The target, a DUF4180 domain-containing protein from Kribbella, posed a problem of mixed chemistry. Its helices offered hydrophobic side chains to pack against, but acidic, basic and amide groups lay among and around them. A binder had to cover the greasy parts without stranding polar groups away from water. All structures and effects on binding described here were inferred by computation, not observed in experiments.

Target sequence: MTDQVVKYGGHVVVAVSPDGPPIKTDQDVVDLIASHYYDEVEWFALPVERLDDAFFGLSSRIAGDIVQRFVMYGHQLAIVGDISHHLADSSNLRAFVDEANRGRQVWFLPDLTTLTERLSA

Starting minibinder, 68 residues: SREERAALWIRLAEEGFRVIAPIVEEARREIKEASGGRMTEEEIEEDLFLLRIRLLRRVGRILDRVVQ

Modelled complex:
Amino acid sequence: MTDQVVKYGGHVVVAVSPDGPPIKTDQDVVDLIASHYYDEVEWFALPVERLDDAFFGLSSRIAGDIVQRFVMYGHQLAIVGDISHHLADSSNLRAFVDEANRGRQVWFLPDLTTLTERLSA
Amino acid sequence: SREERAALWIRLAEEGFRVIAPIVEEARREIKEASGGRMTEEEIEEDLFLLRIRLLRRVGRILDRVVQ
């Protein structure tokens, strides 16, 4: 029901609760980051349940704007959950996800366990 | 201090994104011109996202090295 602050291999991760309104605007990101100001968060793990389908429609600009805001405040973002149905419908989304996963700013991962494995490597 | 490092990060990120914004807008114009007006705004936005994520990755990597 609430966000969980945990460490994996010295990395501070907030596993954002799947319960709550969609995260979609710059203010939504600012509010999330501010609520964890004293936790010294490195990674926010944001479950797909907290994202509208519009996030995965690249023409909405929502994904780019959200990622940019996290970079602005020096936080990494992991989108965790099954997005295979979005990927099946969009080669541009597949390219975007592949490019993001090659970096260190935003990852699209199937689950939190995959995130913890990558951070422990 | 952590507060000073965070403030430096934000200031440099704002400057970096300010530099990037006109690059993205120039790319938008070039895509529109190259297509001869055949692409919808939605198609143009979809093409720009790959460029945008590549630029975001590079900004993040630079800031990691400069502010650490």

The binder met the site with two helices. The first lay mainly against target residues Q68 and V71 to G74, while the second ran from the region of target L58 and R61 toward F96 and E99. Each mutant was made from the running best and compared with it.

The first mutant was F49Q, in the binder's second helix, where the phenylalanine had packed against target L58, R61 and G64. It ranked far better and became the running best. The glutamine kept L58 and R61 but left G64, and binder E46 gained contact with target L58 and S59. A flexible amide may have suited this partly polar spot better than a rigid ring, letting the helix settle.

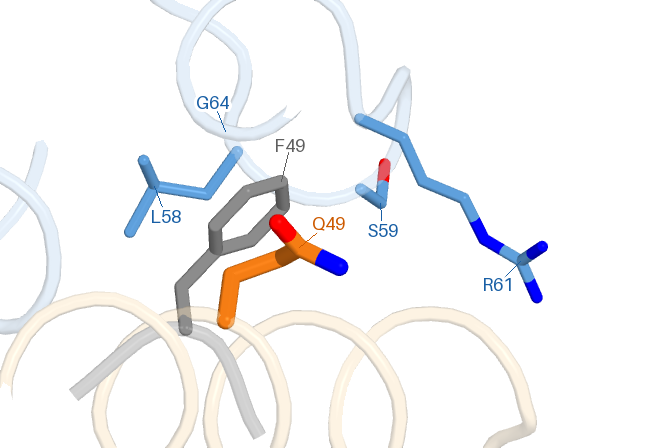
F49Q beside target L58, S59, R61 and G64, with the old side chain gray, the new one orange and target residues blue. Each close-up shows one of several predicted models, with close polar atoms joined by dashes; the discussion ignores those that don't recur across predictions.

R28Q replaced a first-helix arginine that sat near the like charge of target R61. The mutant ranked worse. The glutamine found no lasting partner, and binder I10 lost target M72. Removing an apparent repulsion had not helped, and the local contacts did not explain why.

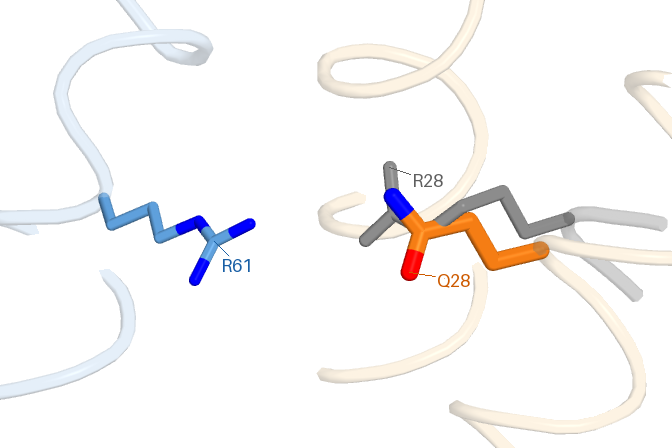
R28Q near target R61.

D47E lengthened a second-helix acid that only grazed target N92. The ranking hardly moved, and the running best stood. Glutamate brushed N92 just as lightly, so the extra methylene apparently reached nothing useful.

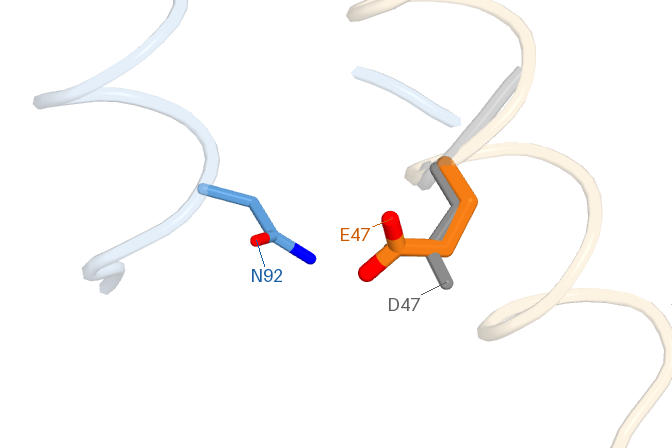
D47E near target N92.

R54E reversed the charge of a second-helix residue that packed against target E99 and formed a salt bridge with it. This mutant ranked about the same and was not kept. The glutamate still lay against E99, now acid beside acid, while binder D64 gained a hydrogen bond to target Q105. The bridge may have been worth little, as is common when water competes for the charges.

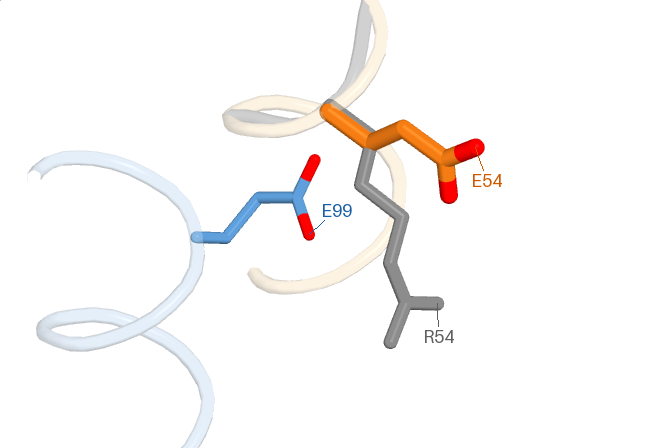
R54E beside target E99.

F17Y+R52E altered both helices. Binder F17 had rested on target Q68, V71 and M72, while R52 had packed on G64, formed a salt bridge with D65 and hydrogen-bonded to Q68. The pair ranked far worse. Tyrosine retained all of the ring's partners, but glutamate lost the bridge and the hydrogen bond and scarcely reached Q68. The charge reversal near D65 was the likelier cause, though a cost from the added hydroxyl could not be excluded.

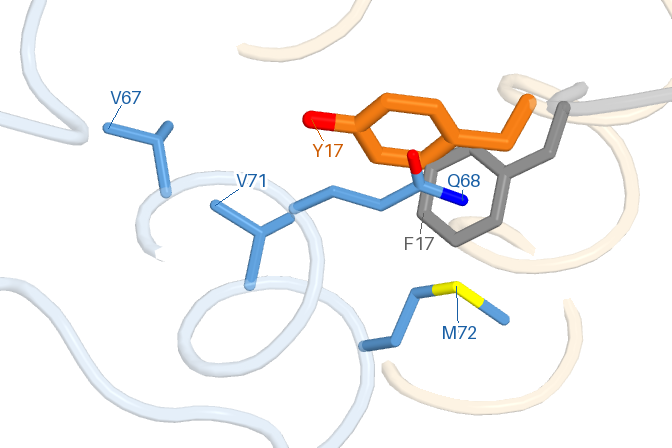
F17Y among target V67, Q68, V71 and M72.

In E46N+L56H, both replacements fell in the second helix. The glutamate had touched target L58, S59 and N92, with a hydrogen bond to N92, and the leucine had packed on Q68. The result ranked far worse. Asparagine bonded to the backbone of target S59 and histidine to Q68, but the bond to N92 vanished, and binder W9 lost its hydrogen bond to the backbone of target V71. The new polar contacts seemed a poor exchange for the old fit.

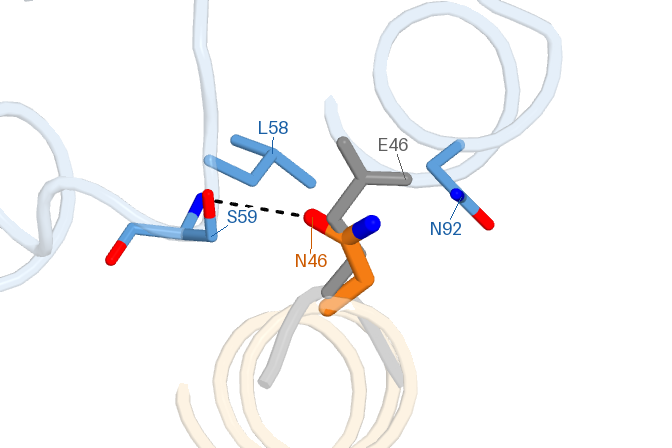
E46N with target L58, S59 and N92.

R58H changed a second-helix arginine that had no regular contact with the target. It ranked level with the running best and was set aside. Histidine made no such contact either, consistent with a position outside the interface.

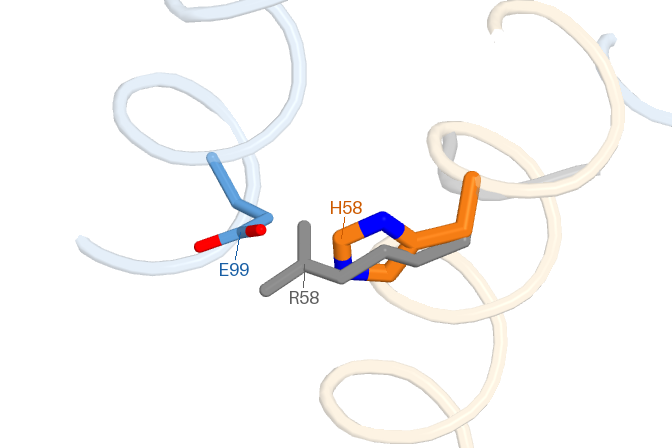
R58H near target E99.

R28M+R58E removed two binder arginines, the first near target R61 and the second without a steady partner. This combination ranked far worse. Methionine made no lasting contact, glutamate brought a like charge near target E99, and binder W9 and I10 lost their hold on target V71, G74 and Y73. Repulsion may have contributed, but so may the loss of R28, whose earlier replacement had also been costly.

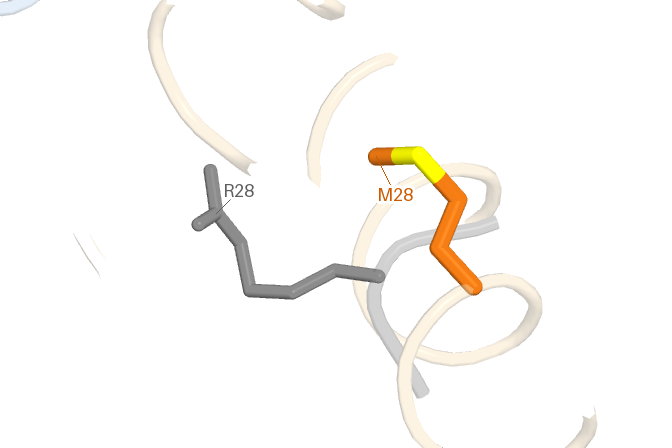
R28M, with the old binder laid onto the new pose and no target residue close enough to draw.

Q49P+R52Q replaced the binder glutamine lying on target L58 and R61, along with the arginine that engaged G64, D65 and Q68. It ranked far worse. Proline touched target L58 and F96, and the new glutamine bonded to the backbone of G64, but the links to D65 and Q68 were gone. Proline lacks the amide hydrogen that a helix needs, so distortion and the missing salt bridge were both plausible causes.

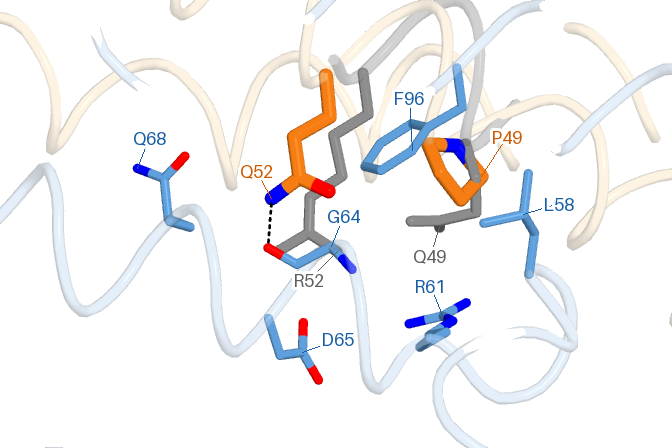
Q49P+R52Q with target L58, R61, G64, D65, Q68 and F96.

I10M+A13Y concerned the first helix, where the isoleucine packed on target M72 and Y73 and the alanine just reached V71 and M72. The mutant ranked worse. Methionine held no steady contact, tyrosine only skimmed target Q76 and Q105, and binder W9 and E14 lost their partners too. The bulky ring may have pushed the helix off its seat, although the two replacements were not tested apart.

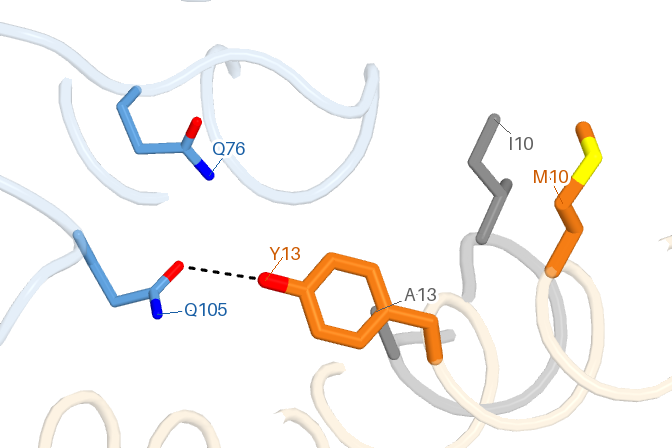
I10M+A13Y with target Q76 and Q105, the old binder laid onto the new pose.

A13V+E45R changed that same alanine and a second-helix glutamate that lay on target S59 and R61, forming a salt bridge with the latter. The ranking was far worse. No reliable binding arrangement was predicted, so new contacts could not be read. An arginine facing R61 could have turned attraction into repulsion, and the branched valine could have crowded the first helix.

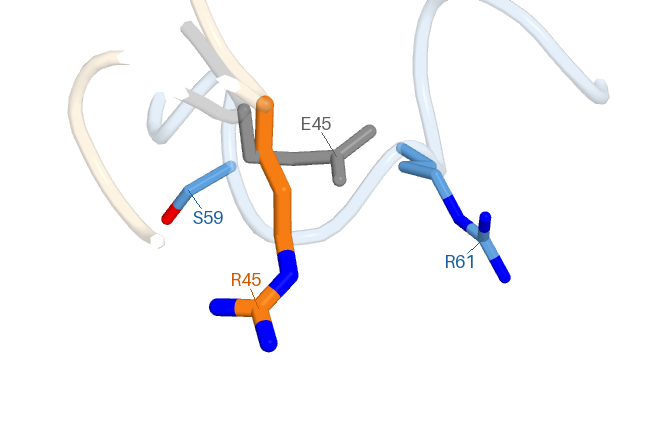
E45R with target S59 and R61.

F17I+L50D replaced the binder ring on target Q68, V71 and M72 and a second-helix leucine on N92, A95 and F96. This mutant also ranked far worse. Its placement on the target was too uncertain to interpret. Trading a broad ring for a branched chain, and setting a carboxylate against a largely nonpolar patch, might each have undermined packing.

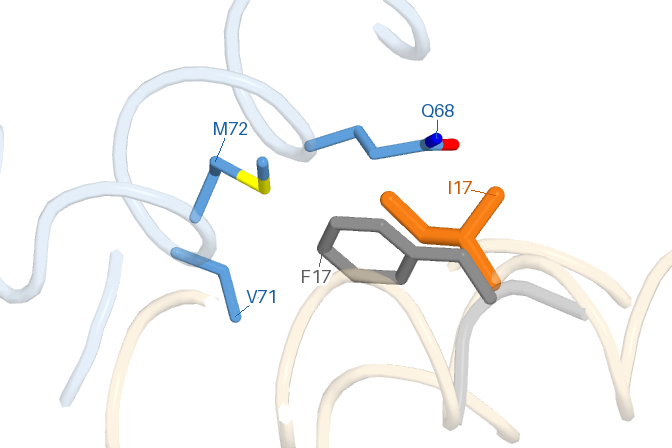
F17I with target Q68, V71 and M72, the mutant laid onto the earlier design's pose.

R57Q+G60A lay farther along the second helix. The arginine had packed on target E99, R102 and G103 and formed a salt bridge with E99, while the glycine had barely met Q105. The pair ranked better and became the running best, joining F49Q. Glutamine hydrogen-bonded to the backbone of target E99, and both new residues packed on Q105. A neutral amide may have suited this arginine-bearing loop, and alanine favors a helix more than glycine does, but the credit could not be divided.

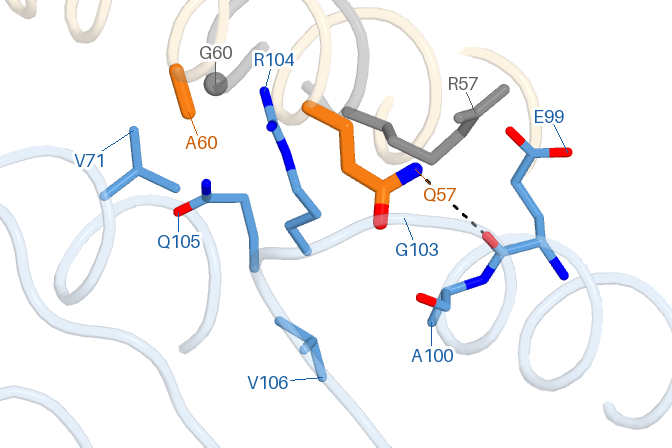
R57Q+G60A with target E99, A100, G103, R104, Q105 and V106.

R54A cut back the binder arginine that still paired with target E99. The ranking was essentially unchanged, and the replacement was not retained. Alanine still touched E99, and binder Q57 gained a hydrogen bond to it, which perhaps offset any loss.

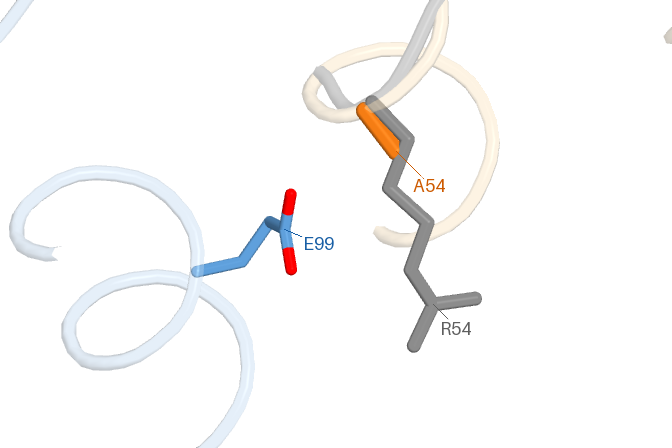
R54A beside target E99.

R54E was then tried in the new running best, again removing the salt bridge to target E99. It ranked about the same and was not adopted. The glutamate packed on E99, while binder L50 shifted from E99 to target N92 and F96. With positive, neutral and negative residues faring alike, charge at binder position 54 appeared to matter little.

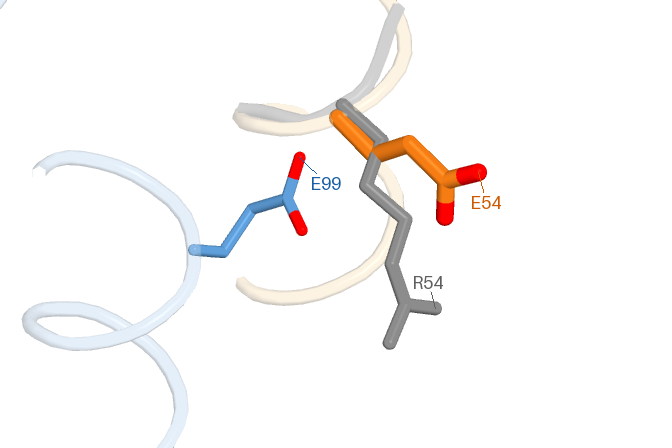
R54E beside target E99, in the design carrying Q57 and A60.

D47Y put a ring in place of the binder aspartate that skirted target N92. The mutant ranked no better or worse, and was left behind. Tyrosine did pack on N92, but binder E46 lost target S59. Extra contact at this margin seemed to bring no net benefit.

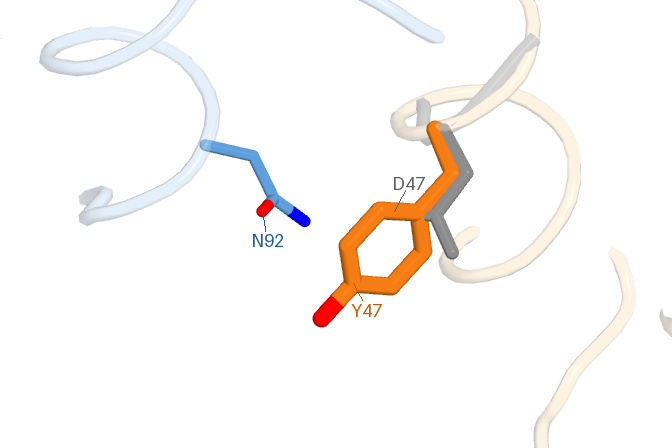
D47Y beside target N92.

E14F+F17N moved an aromatic group one turn along the first helix. Binder E14 had lain on target M72, and F17 on Q68, V71 and M72. The exchange ranked worse. The new phenylalanine touched only M72, and asparagine only Q68. A ring at position 14 probably could not replace one that spanned the patch from position 17.

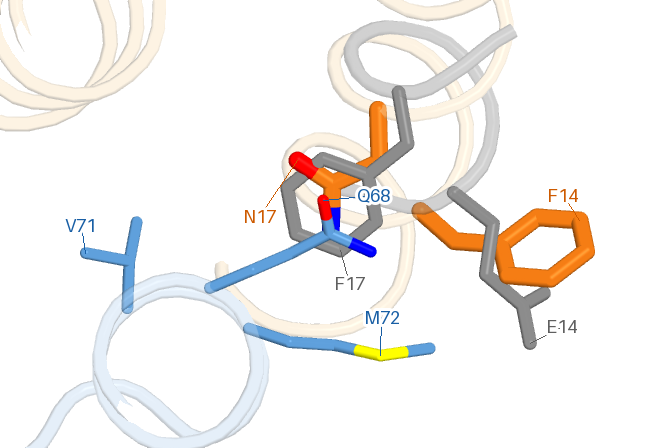
E14F+F17N with target Q68, V71 and M72.

E45Y+Q57V replaced two polar residues of the second helix: the glutamate lying on target S59 and paired with R61, and the glutamine that bonded to the backbone of E99 and packed on Q105. It ranked far worse. Tyrosine kept only S59, and valine had no consistent contact. Either loss could have mattered, since tyrosine offered no negative charge and the valine side chain no hydrogen bond.

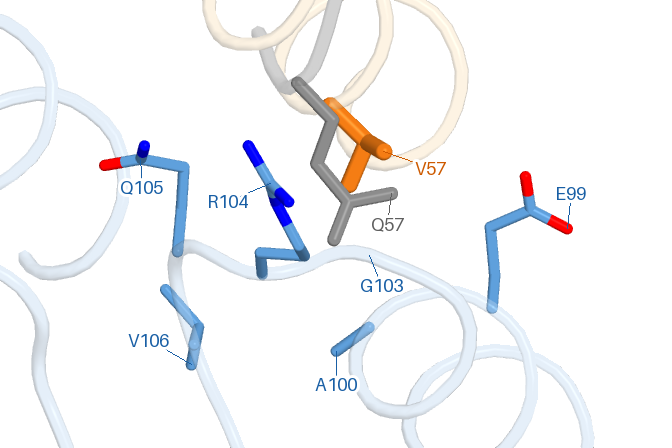
Q57V with target E99, A100, G103, R104, Q105 and V106.

E14M changed only the binder glutamate resting on target M72. Its ranking matched the running best, which stayed in place. Methionine packed on M72 as well, suggesting that this contact needed a flexible chain more than a charge.

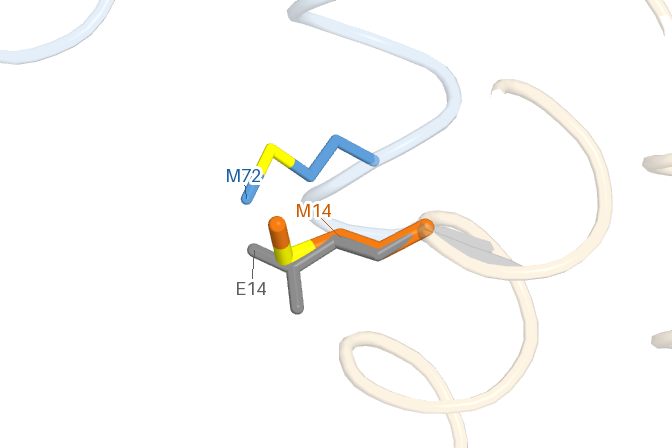
E14M beside target M72.

The best design overall carried F49Q+R57Q+G60A. It ranked far better than the start, and its interface was predicted with confidence.

Final sequence: SREERAALWIRLAEEGFRVIAPIVEEARREIKEASGGRMTEEEIEEDLQLLRIRLLQRVARILDRVVQ

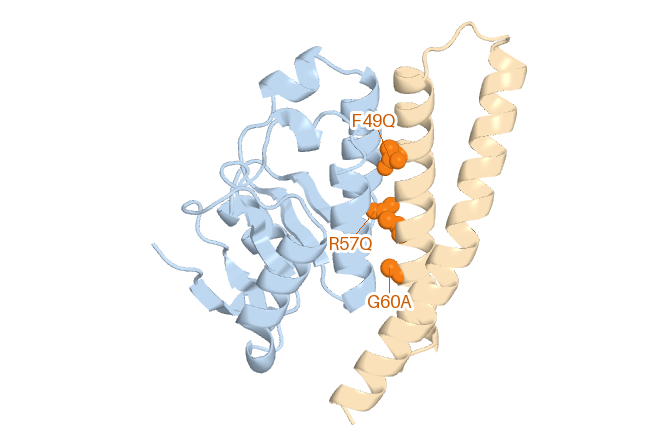
The final complex, with the target pale blue, the binder pale orange and side chains that differ from the start as orange spheres.

For this target, the predictions favored a first helix seated closely on target V71 to G74, with binder W9 bonding to the backbone, I10 packing, a small residue at 13 and phenylalanine at 17. On the second helix, the clearest preference was glutamine over phenylalanine at binder position 49, beside target L58 and R61. The favored design also placed an acid at 45 for target R61, glutamate at 46 for N92, leucine at 50 near A95, arginine at 52 for D65 and Q68, and nonpolar residues at 53 and 56. Glutamine at 57 and alanine at 60 together met target E99 and Q105. Most of these preferences came from paired replacements, and W9 and I53 were never varied, so individual contributions remained uncertain.

Binder positions 14, 47 and 54 tolerated the single replacements tried, and 58 accepted histidine. The predictions argued against reversing the charges at 45 and 52, putting proline within the second helix, adding bulk at 13, placing an acid at 50, or removing R28 merely because it lay near a like charge.